# Engineering a nanobody against a helix-turn-helix regulator

The target was a helix-turn-helix transcriptional regulator from *Salinigranum*, possibly a single domain of the full protein. Its site combined helical surface with short strands and their adjoining loops. The binder was a 126-residue nanobody (VHH).

Target sequence: MSTLDEYLRLLANVQRRRILQALADGGSVTVHDDDPTRHARLYHVHLPKLAAADLVDWDPVGGVAVPGPAFDDIVPLLDAIDQLSDES

Starting nanobody: DVQLVESGGGLVQAGGSLRLSCAASGFTFSDAFMYWGRQAPGKGREWVSGIYPGSDVTAYASSVKGRFTISRDNAKNTLYLQMNNLKPEDTALYYCVKAVKSVGGIIVIGSPEDYWGQGTQVTVSS

The two are predicted to dock like this:
């Protein structure tokens, strides 16, 4: 119950959703944004929040994130969100 | 057709160096995120290093950072990997890869849609 609320809070941000969707598509990601403010938030806010919830394993030195131990728990929510934005 | 042809592999002693090259054709090389992957015997494919289009921005797996340097020459459509202080654990088939998919500026590594070369063998003896 409280875990679902935490996942929904994490998913309320578009950049965190993009990170998780990219991980679901390929299994690892590298991140960079030419805007220094957005780049800093990816590195110091968004990826750390996802790592604290065990959704990603983030190495800021290596610049790569991979799915964390809890990643599979959020996949159904990601799939649901993707279905809301997808029109076949 | 996208073509990626790796070269520069070989047998080297631990502590040695090799420089891999990847000749690319069939796409606008300067627009692509390019990366190196590797596959050791009996293991899955592993990310090594990548380089963003049109910039000095590079990323490295933690196992190779400080020892390997990725670079590109957009005039020659060529990707490079300088590998220094090689270890037996670096023994693998090394692949040049063109990334295809991104999600909101986040580059997906290992997408099934990525284009992979044939690979060049690197063998590091102890």
């Amino acid at each position: 119950m409280s875990t679902l609320d935490e996942y929904l809070r994490l998913l309320a941000n578009v950049q965190r959703r993009r990170i998780l969707q990219a991980l679901a598509d390929g299994g690892s990601v590298t991140v960079h944004d030419d805007d220094p403010t957005r780049h800093a938030r990816l590195y110091h806010v968004h990826l750390p929040k996802l790592a604290a919830a065990d959704l990603v394993d983030w190495d800021p030195v290596g610049g790569v994130a991979v799915p964390g131990p809890a990643f599979d728990d959020i996949v159904p929510l990601l799939d649901a969100i993707d279905q809301l934005s997808d029109e076949s | 057709d996208v073509q990626l042809v790796e070269s520069g592999g070989g047998l080297v002693q631990a502590g040695g160096s090799l420089r891999l090259s990847c000749a690319a054709s069939g796409f606008t090389f300067s627009d692509a995120f390019m990366y190196w992957g590797r596959q050791a015997p009996g293991k899955g494919r592993e990310w090594v290093s990548g380089i963003y289009p049109g910039s000095d921005v590079t990323a490295y797996a933690s196992s190779v950072k400080g020892r390997f340097t990725i670079s590109r020459d957009n005039a020659k459509n060529t990707l490079y990997l300088q590998m220094n202080n090689l270890k037996p654990e670096d023994t693998a088939l090394y692949y040049c890869v063109k990334a295809v998919k991104s999600v909101g500026g986040i580059i997906v590594i290992g997408s099934p849609e990525d284009y992979w070369g044939q690979g060049t063998q690197v063998t590091v003896s102890s």

Residues are numbered sequentially along each chain, not by an antibody scheme. All structures and binding effects described here were computed, and none were measured.

In the starting model, the nanobody's CDR3 loop ran along the target strand S28–T30 and reached toward the helix bearing R18 and A22, while CDR2 lay near target H32. Each variant was built from, and compared with, the best design up to that point, called the reference. Replacements always refer to binder residues.

## V103→D

Under V103→D, predicted binding to the target was better. In CDR3, valine had rested against target R18. Aspartate kept that contact and added a salt bridge, so the gain probably came from giving the positive arginine a negative partner. This variant became the reference.

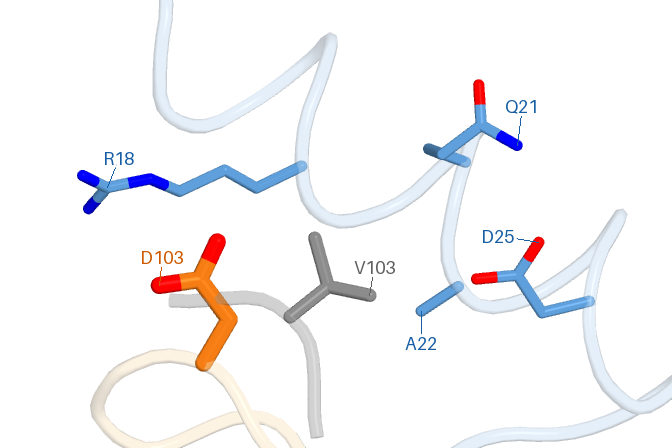
V103→D near target R18, with the old side chain in gray, the new one in orange and target residues in blue. Here and below, any dashes link polar atoms that lie close in one sampled model; only those that persist from model to model count as bonds in the text.

## Y52→S and I106→Y

The model suggested that Y52→S with I106→Y left affinity far lower than before, and it found no reliable binding arrangement. Y52 in CDR2 had touched target T30 and H32 and formed hydrogen bonds along that stretch. I106 in CDR3 had nestled against target R18, I19 and V29. Serine removed a ring and tyrosine introduced a bulky one, but their effects could not be separated. Both were discarded.

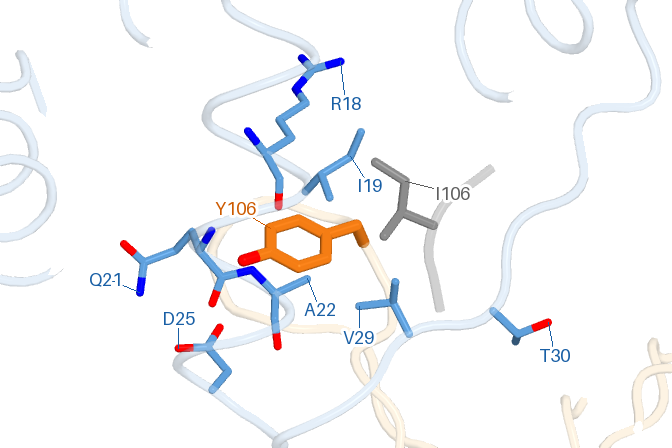
I106→Y overlaid on the reference pose, near target R18, I19 and V29.

## G105→D

The predicted effect of G105→D on binding was negative. This CDR3 glycine had formed a backbone hydrogen bond with target H32. Aspartate preserved the bond and added contact with H32 and D33, but its negative charge approached that of target D33. Repulsion or a less adaptable backbone may have outweighed the added contact, and binder Y52 also lost a hydrogen bond to target T30. Glycine was retained.

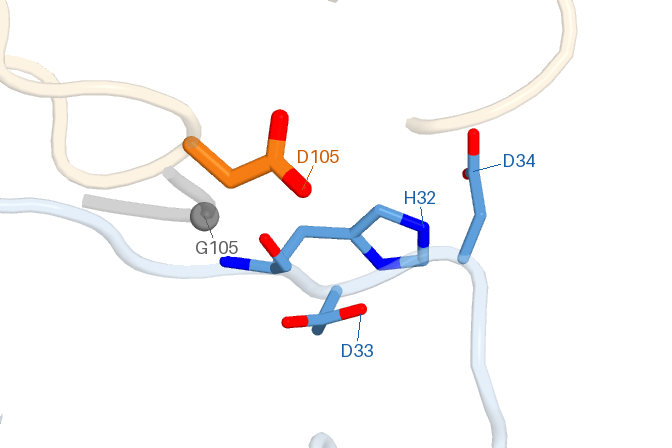
G105→D beside target H32, D33 and D34.

## I106→Q

Compared with the reference, the I106→Q variant was predicted to bind far more weakly, with no dependable placement on the target. Isoleucine had covered a largely nonpolar patch that included target I19 and V29. A polar amide would probably suit that patch poorly, because burial costs it hydrogen bonds to water. The replacement was dropped, but it showed that a change here alone could undo the modelled interface.

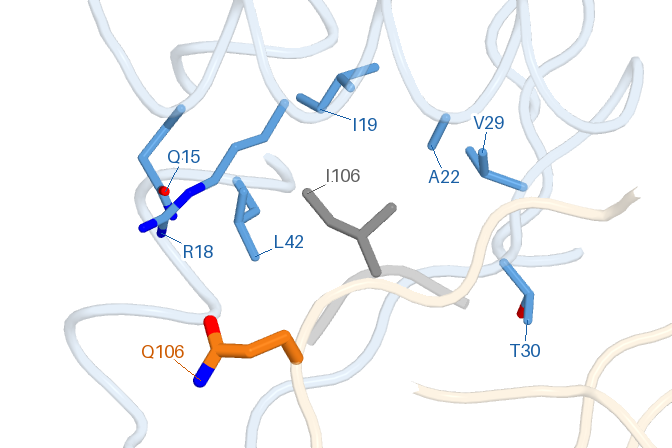
I106→Q overlaid on the reference pose, near target R18, I19 and V29.

## V57→R and D103→G

The variant carrying V57→R and D103→G lost predicted affinity. In CDR2, arginine exchanged valine's contact with target H32 for hydrogen bonds to H32 and H39. Glycine, however, gave up the salt bridge to target R18. Binder K101 also lost its salt bridge to target D25, and Y52 lost some hydrogen bonds to the target backbone. These losses plausibly outweighed the new bonds, although neither replacement was tested alone. The reference stood.

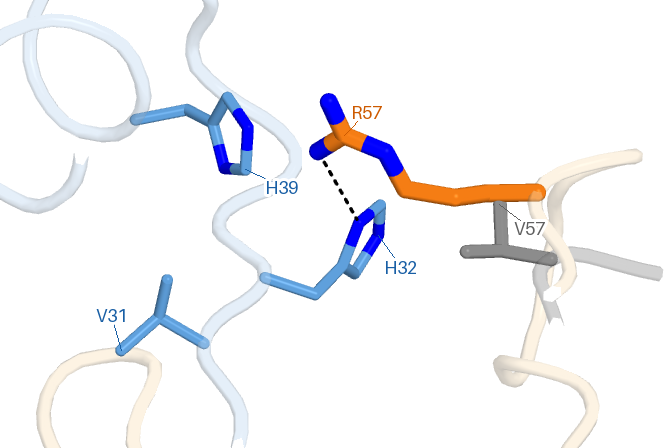
V57→R near target V31, H32 and H39.

## S55→N and G110→D

Under S55→N and G110→D together, modelled binding was worse. S55 in CDR2 had only brushed target H32, and asparagine found no lasting partner. In CDR3, G110 had grazed target G26, while aspartate grazed G26 and S28. Binder V108 lost contact with target D25, and Y52 lost a hydrogen bond to the T30 backbone. These small shifts did not identify a cause, and neither replacement was kept.

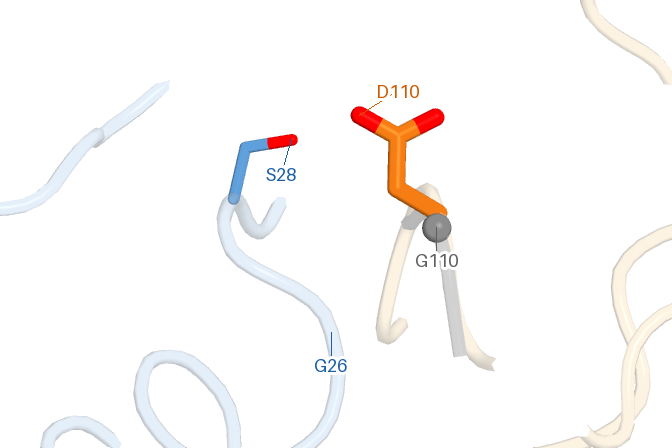
G110→D near target G26 and S28.

## I106→V and I109→N

The model suggested that I106→V with I109→N left affinity far lower, and the complex could not be placed with confidence. Valine shortened the side chain facing target I19 and V29. Asparagine replaced a CDR3 isoleucine that had lain across target S28, V29 and T30 while pairing with the S28 backbone. Both reduced nonpolar surface, so either could have been responsible. The isoleucines stayed.

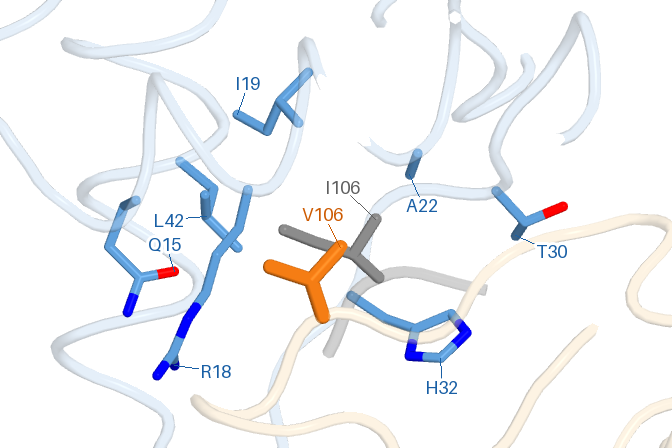
I106→V near target R18, I19, A22 and L42.

## K101→N

The predicted effect of K101→N was strongly negative, leaving no well-defined complex. This CDR3 lysine had formed a salt bridge with target D25. Asparagine is shorter and neutral, so it could not reproduce that interaction. The result suggested that lysine's charge and reach helped anchor the loop, and it was retained.

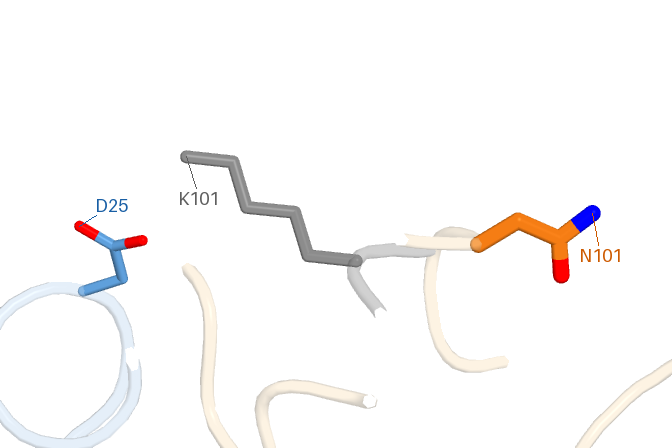
K101→N overlaid on the reference pose, near target D25.

## P112→W

Set against the reference, the P112→W variant bound more weakly in the model. Proline, late in CDR3, had made only glancing contact with target D25, and the much larger tryptophan made no persistent contact at all. Binder Y52 also lost hydrogen bonds to the backbone of target T30 and H32. Because proline restricts backbone motion, its role may have been to shape the loop. It was kept.

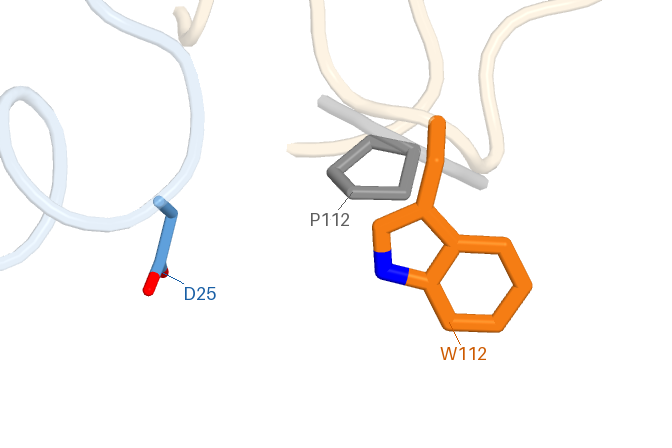
P112→W near target D25.

## G110→H

The G110→H variant lost predicted affinity. Where glycine had skimmed target G26, histidine skimmed G26 and S28, and binder V108 lost contact with target D25. The polar ring found no hydrogen-bonding partner on the target and apparently offered little in return for its bulk. The reference was unchanged.

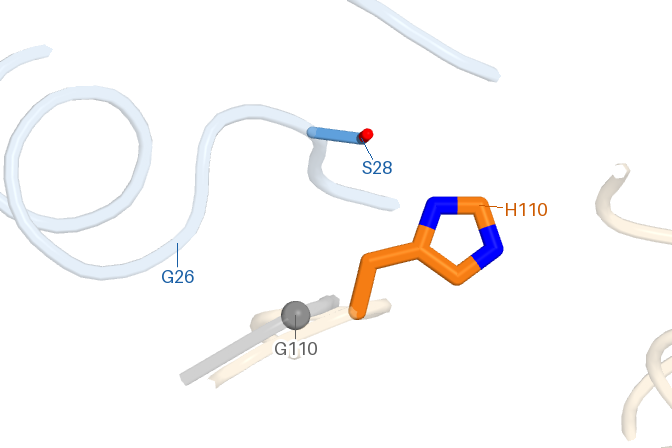
G110→H near target G26 and S28.

## G110→L

Under G110→L, predicted binding was better. Leucine itself only brushed target S28, but neighboring binder I109 gained contact with target V64. The V108 contact with target D25 disappeared, as it had with histidine, so that loss could not explain their opposite outcomes. Y52 also lost a hydrogen bond to the target T30 backbone. Leucine may have helped indirectly by settling I109 against the target, and this variant became the reference.

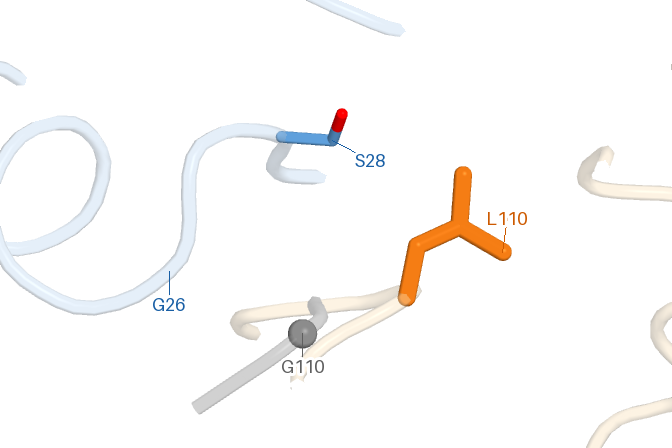
G110→L near target G26 and S28.

## Y52→M and L110→Y

The model suggested that Y52→M with L110→Y left affinity far lower, without a trustworthy binding geometry. Methionine substituted a flexible chain for the ring against target T30 and H32. Tyrosine put a large ring where leucine had scarcely reached target S28. Losing the more extensive contact was a plausible cause, but the pair did not prove it. Neither was carried forward.

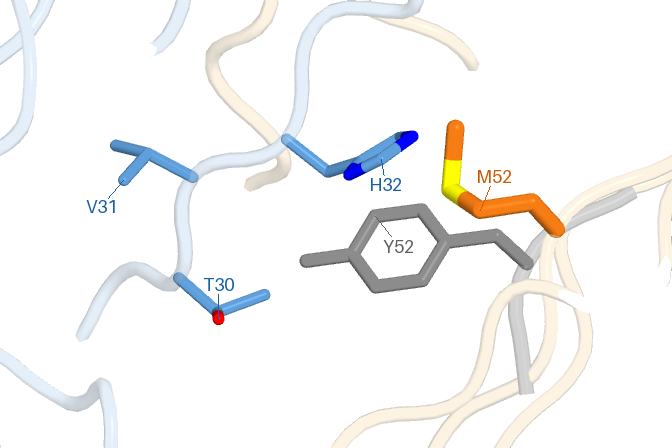
Y52→M near target T30, V31 and H32.

## V108→R

The predicted effect of V108→R was negative. This CDR3 valine had sat against target A22 and G26. Arginine still touched A22 and formed a salt bridge with target D25, but no longer lay against G26. Binder K101 already paired with D25, so another positive charge may have added little while displacing a compact, well-fitting side chain. Valine remained.

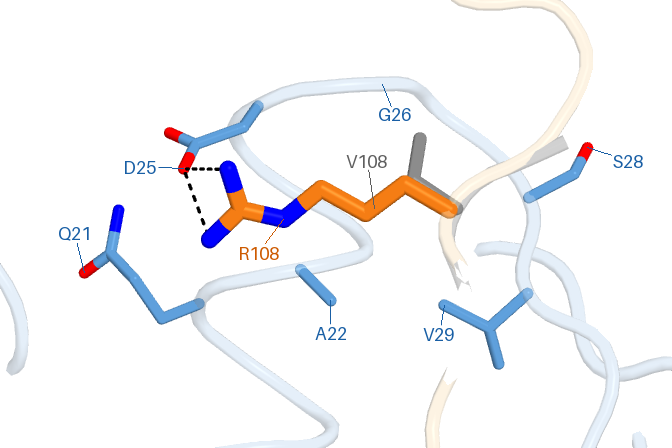
V108→R near target A22, D25 and G26.

## Y52→R and L110→S

Relative to the reference, the variant with Y52→R and L110→S was expected to bind far more weakly, and its position on the target was uncertain. Arginine removed the ring beside target T30 and H32, while serine removed the favorable leucine near S28. Both were rejected. Serine, methionine and arginine at binder position 52 had now all accompanied large predicted losses, though always alongside a second replacement.

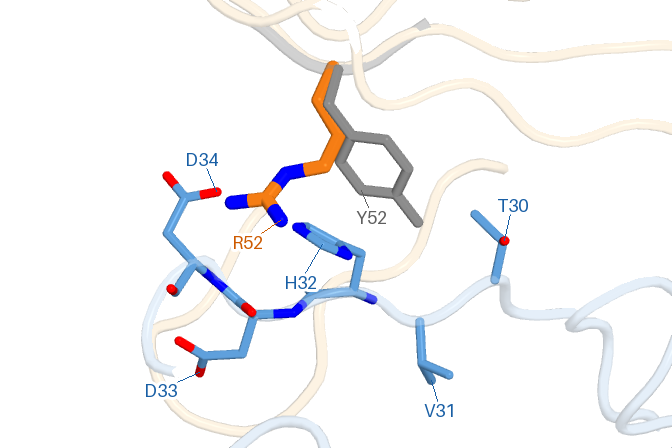
Y52→R overlaid on the reference pose, near target T30, H32 and D33.

## Y52→F and I107→T

The variant carrying Y52→F and I107→T gained predicted affinity. Phenylalanine kept a ring against target H32 but gave up tyrosine's hydrogen bonds to T30 and the V31 backbone. In CDR3, threonine, β-branched like isoleucine, preserved both the backbone hydrogen bond and the close contact with target T30. Binder I106 meanwhile traded contact with target R18 for V31.

The tyrosine hydroxyl was therefore dispensable in this combination, and the ring appeared to matter more. Neither replacement could be credited alone, and both entered the reference.

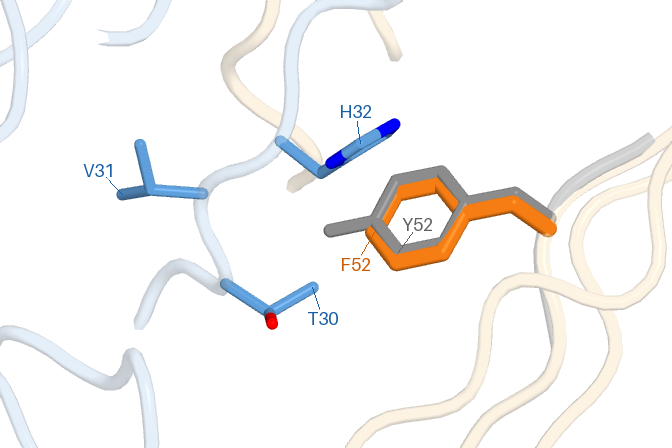
Y52→F near target T30, V31 and H32.

## G105→R

Under G105→R, modelled binding was worse. Arginine kept the backbone hydrogen bond to target H32 and formed a salt bridge with D33, but it approached the positive charges of target R18 and R38. Binder I106 regained target R18 while losing L42, T107 lost side-chain contact with T30, and K101 lost its salt bridge to D25. Since both charges had fared poorly here, the loop probably benefited from glycine's small size and flexibility. Glycine stayed.

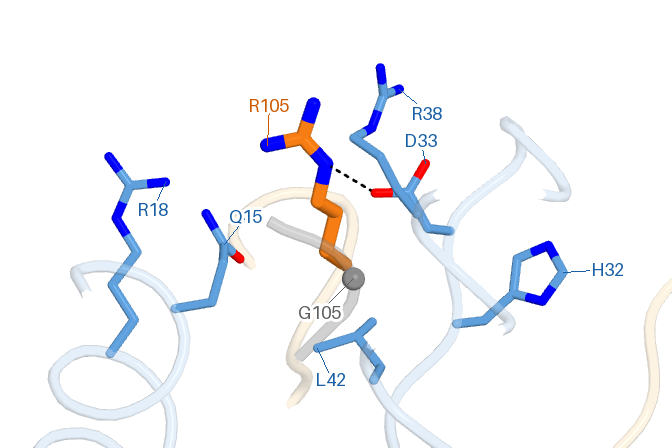
G105→R near target R18, H32, D33 and R38.

## I109→T

The model suggested that I109→T left affinity far lower, with no convincing docked arrangement. Isoleucine had spanned target S28, V29, T30 and V64. Threonine could in principle keep the backbone hydrogen bond to S28, so the loss more likely reflected its smaller, more polar side chain. The exchange tolerated at binder position 107 did not transfer to 109 and was discarded.

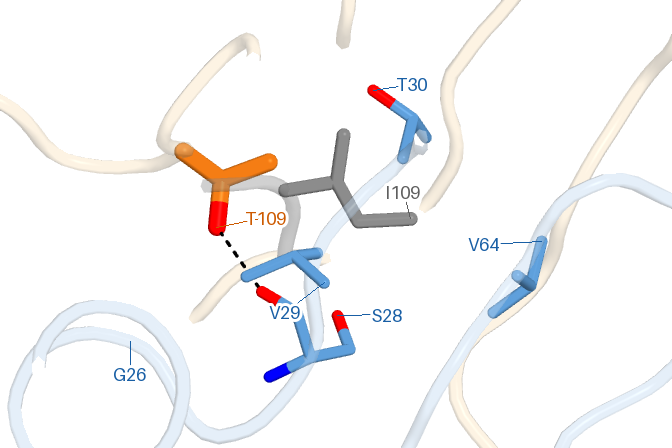
I109→T near target S28, V29, T30 and V64.

## I109→P

The predicted effect of I109→P was strongly negative, and again no reliable complex emerged. Proline lacks a backbone amide hydrogen and fits poorly within a strand, so it probably disturbed the pairing with target S28. Like threonine, it also offered less nonpolar reach toward target V29 and V64. Isoleucine was retained.

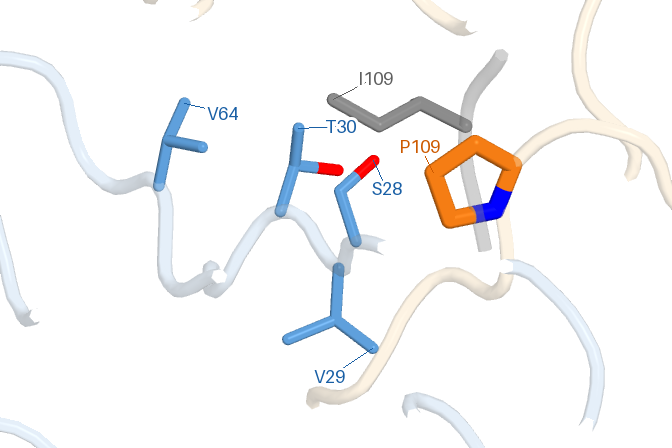
I109→P near target S28, V29, T30 and V64.

## A59→R

Compared with the reference, the A59→R variant was predicted to bind more tightly. This CDR2 alanine had made only marginal contact with target T30 and G62. Arginine reached farther, forming hydrogen bonds with the backbone of target V31 and with Y43. These probably outweighed the loss of contact between framework residue W47 and target T30. The replacement was kept.

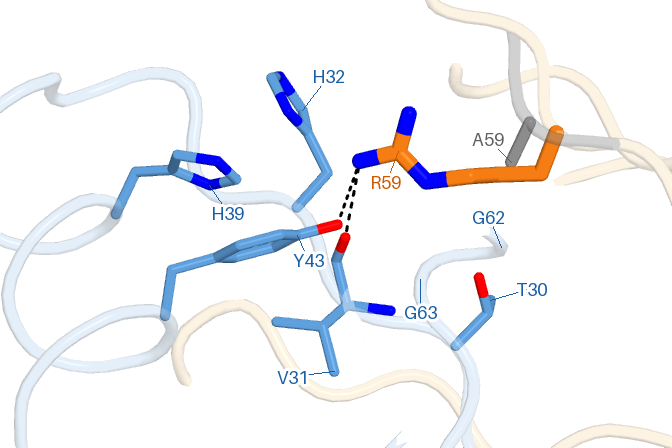
A59→R near target T30, V31, Y43 and G62.

## The resulting design

The best design overall combined Y52→F, A59→R, V103→D, I107→T and G110→L. It was predicted to bind far better than the starting nanobody, with a confidently modelled interface.

Final nanobody: DVQLVESGGGLVQAGGSLRLSCAASGFTFSDAFMYWGRQAPGKGREWVSGIFPGSDVTRYASSVKGRFTISRDNAKNTLYLQMNNLKPEDTALYYCVKAVKSDGGITVILSPEDYWGQGTQVTVSS

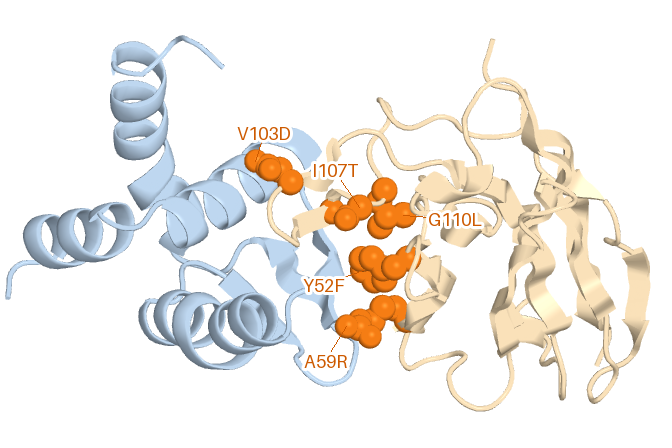
The whole final complex, with the target in pale blue, the binder in pale orange and side chains that differ from the start as orange spheres.

## What this target wants from a binder

The predictions favored a CDR3 that paired with the target backbone, using binder G105, T107 and I109 against target H32, T30 and S28. Nonpolar side chains supported this pairing: I106 against target I19, V29, V31 and L42, the compact V108 against A22 and G26, and I109 against V29 and V64. Leucine at binder position 110 seemed to help indirectly.

Around this core, the predictions favored a positive binder K101 opposite target D25, a negative D103 opposite R18, and a long hydrogen-bond donor, R59, reaching V31 and Y43. An aromatic ring at position 52, against target T30 and H32, was present in every reference.

The models argued against polar side chains at binder positions 106 and 109, proline at 109, loss of the lysine at 101, either charge at 105, histidine at 110 and tryptophan at 112. A new salt bridge did not ensure better predicted binding: aspartate at 103 helped while preserving an existing contact, whereas arginine at 105 or 108 cost contacts and lowered predicted affinity.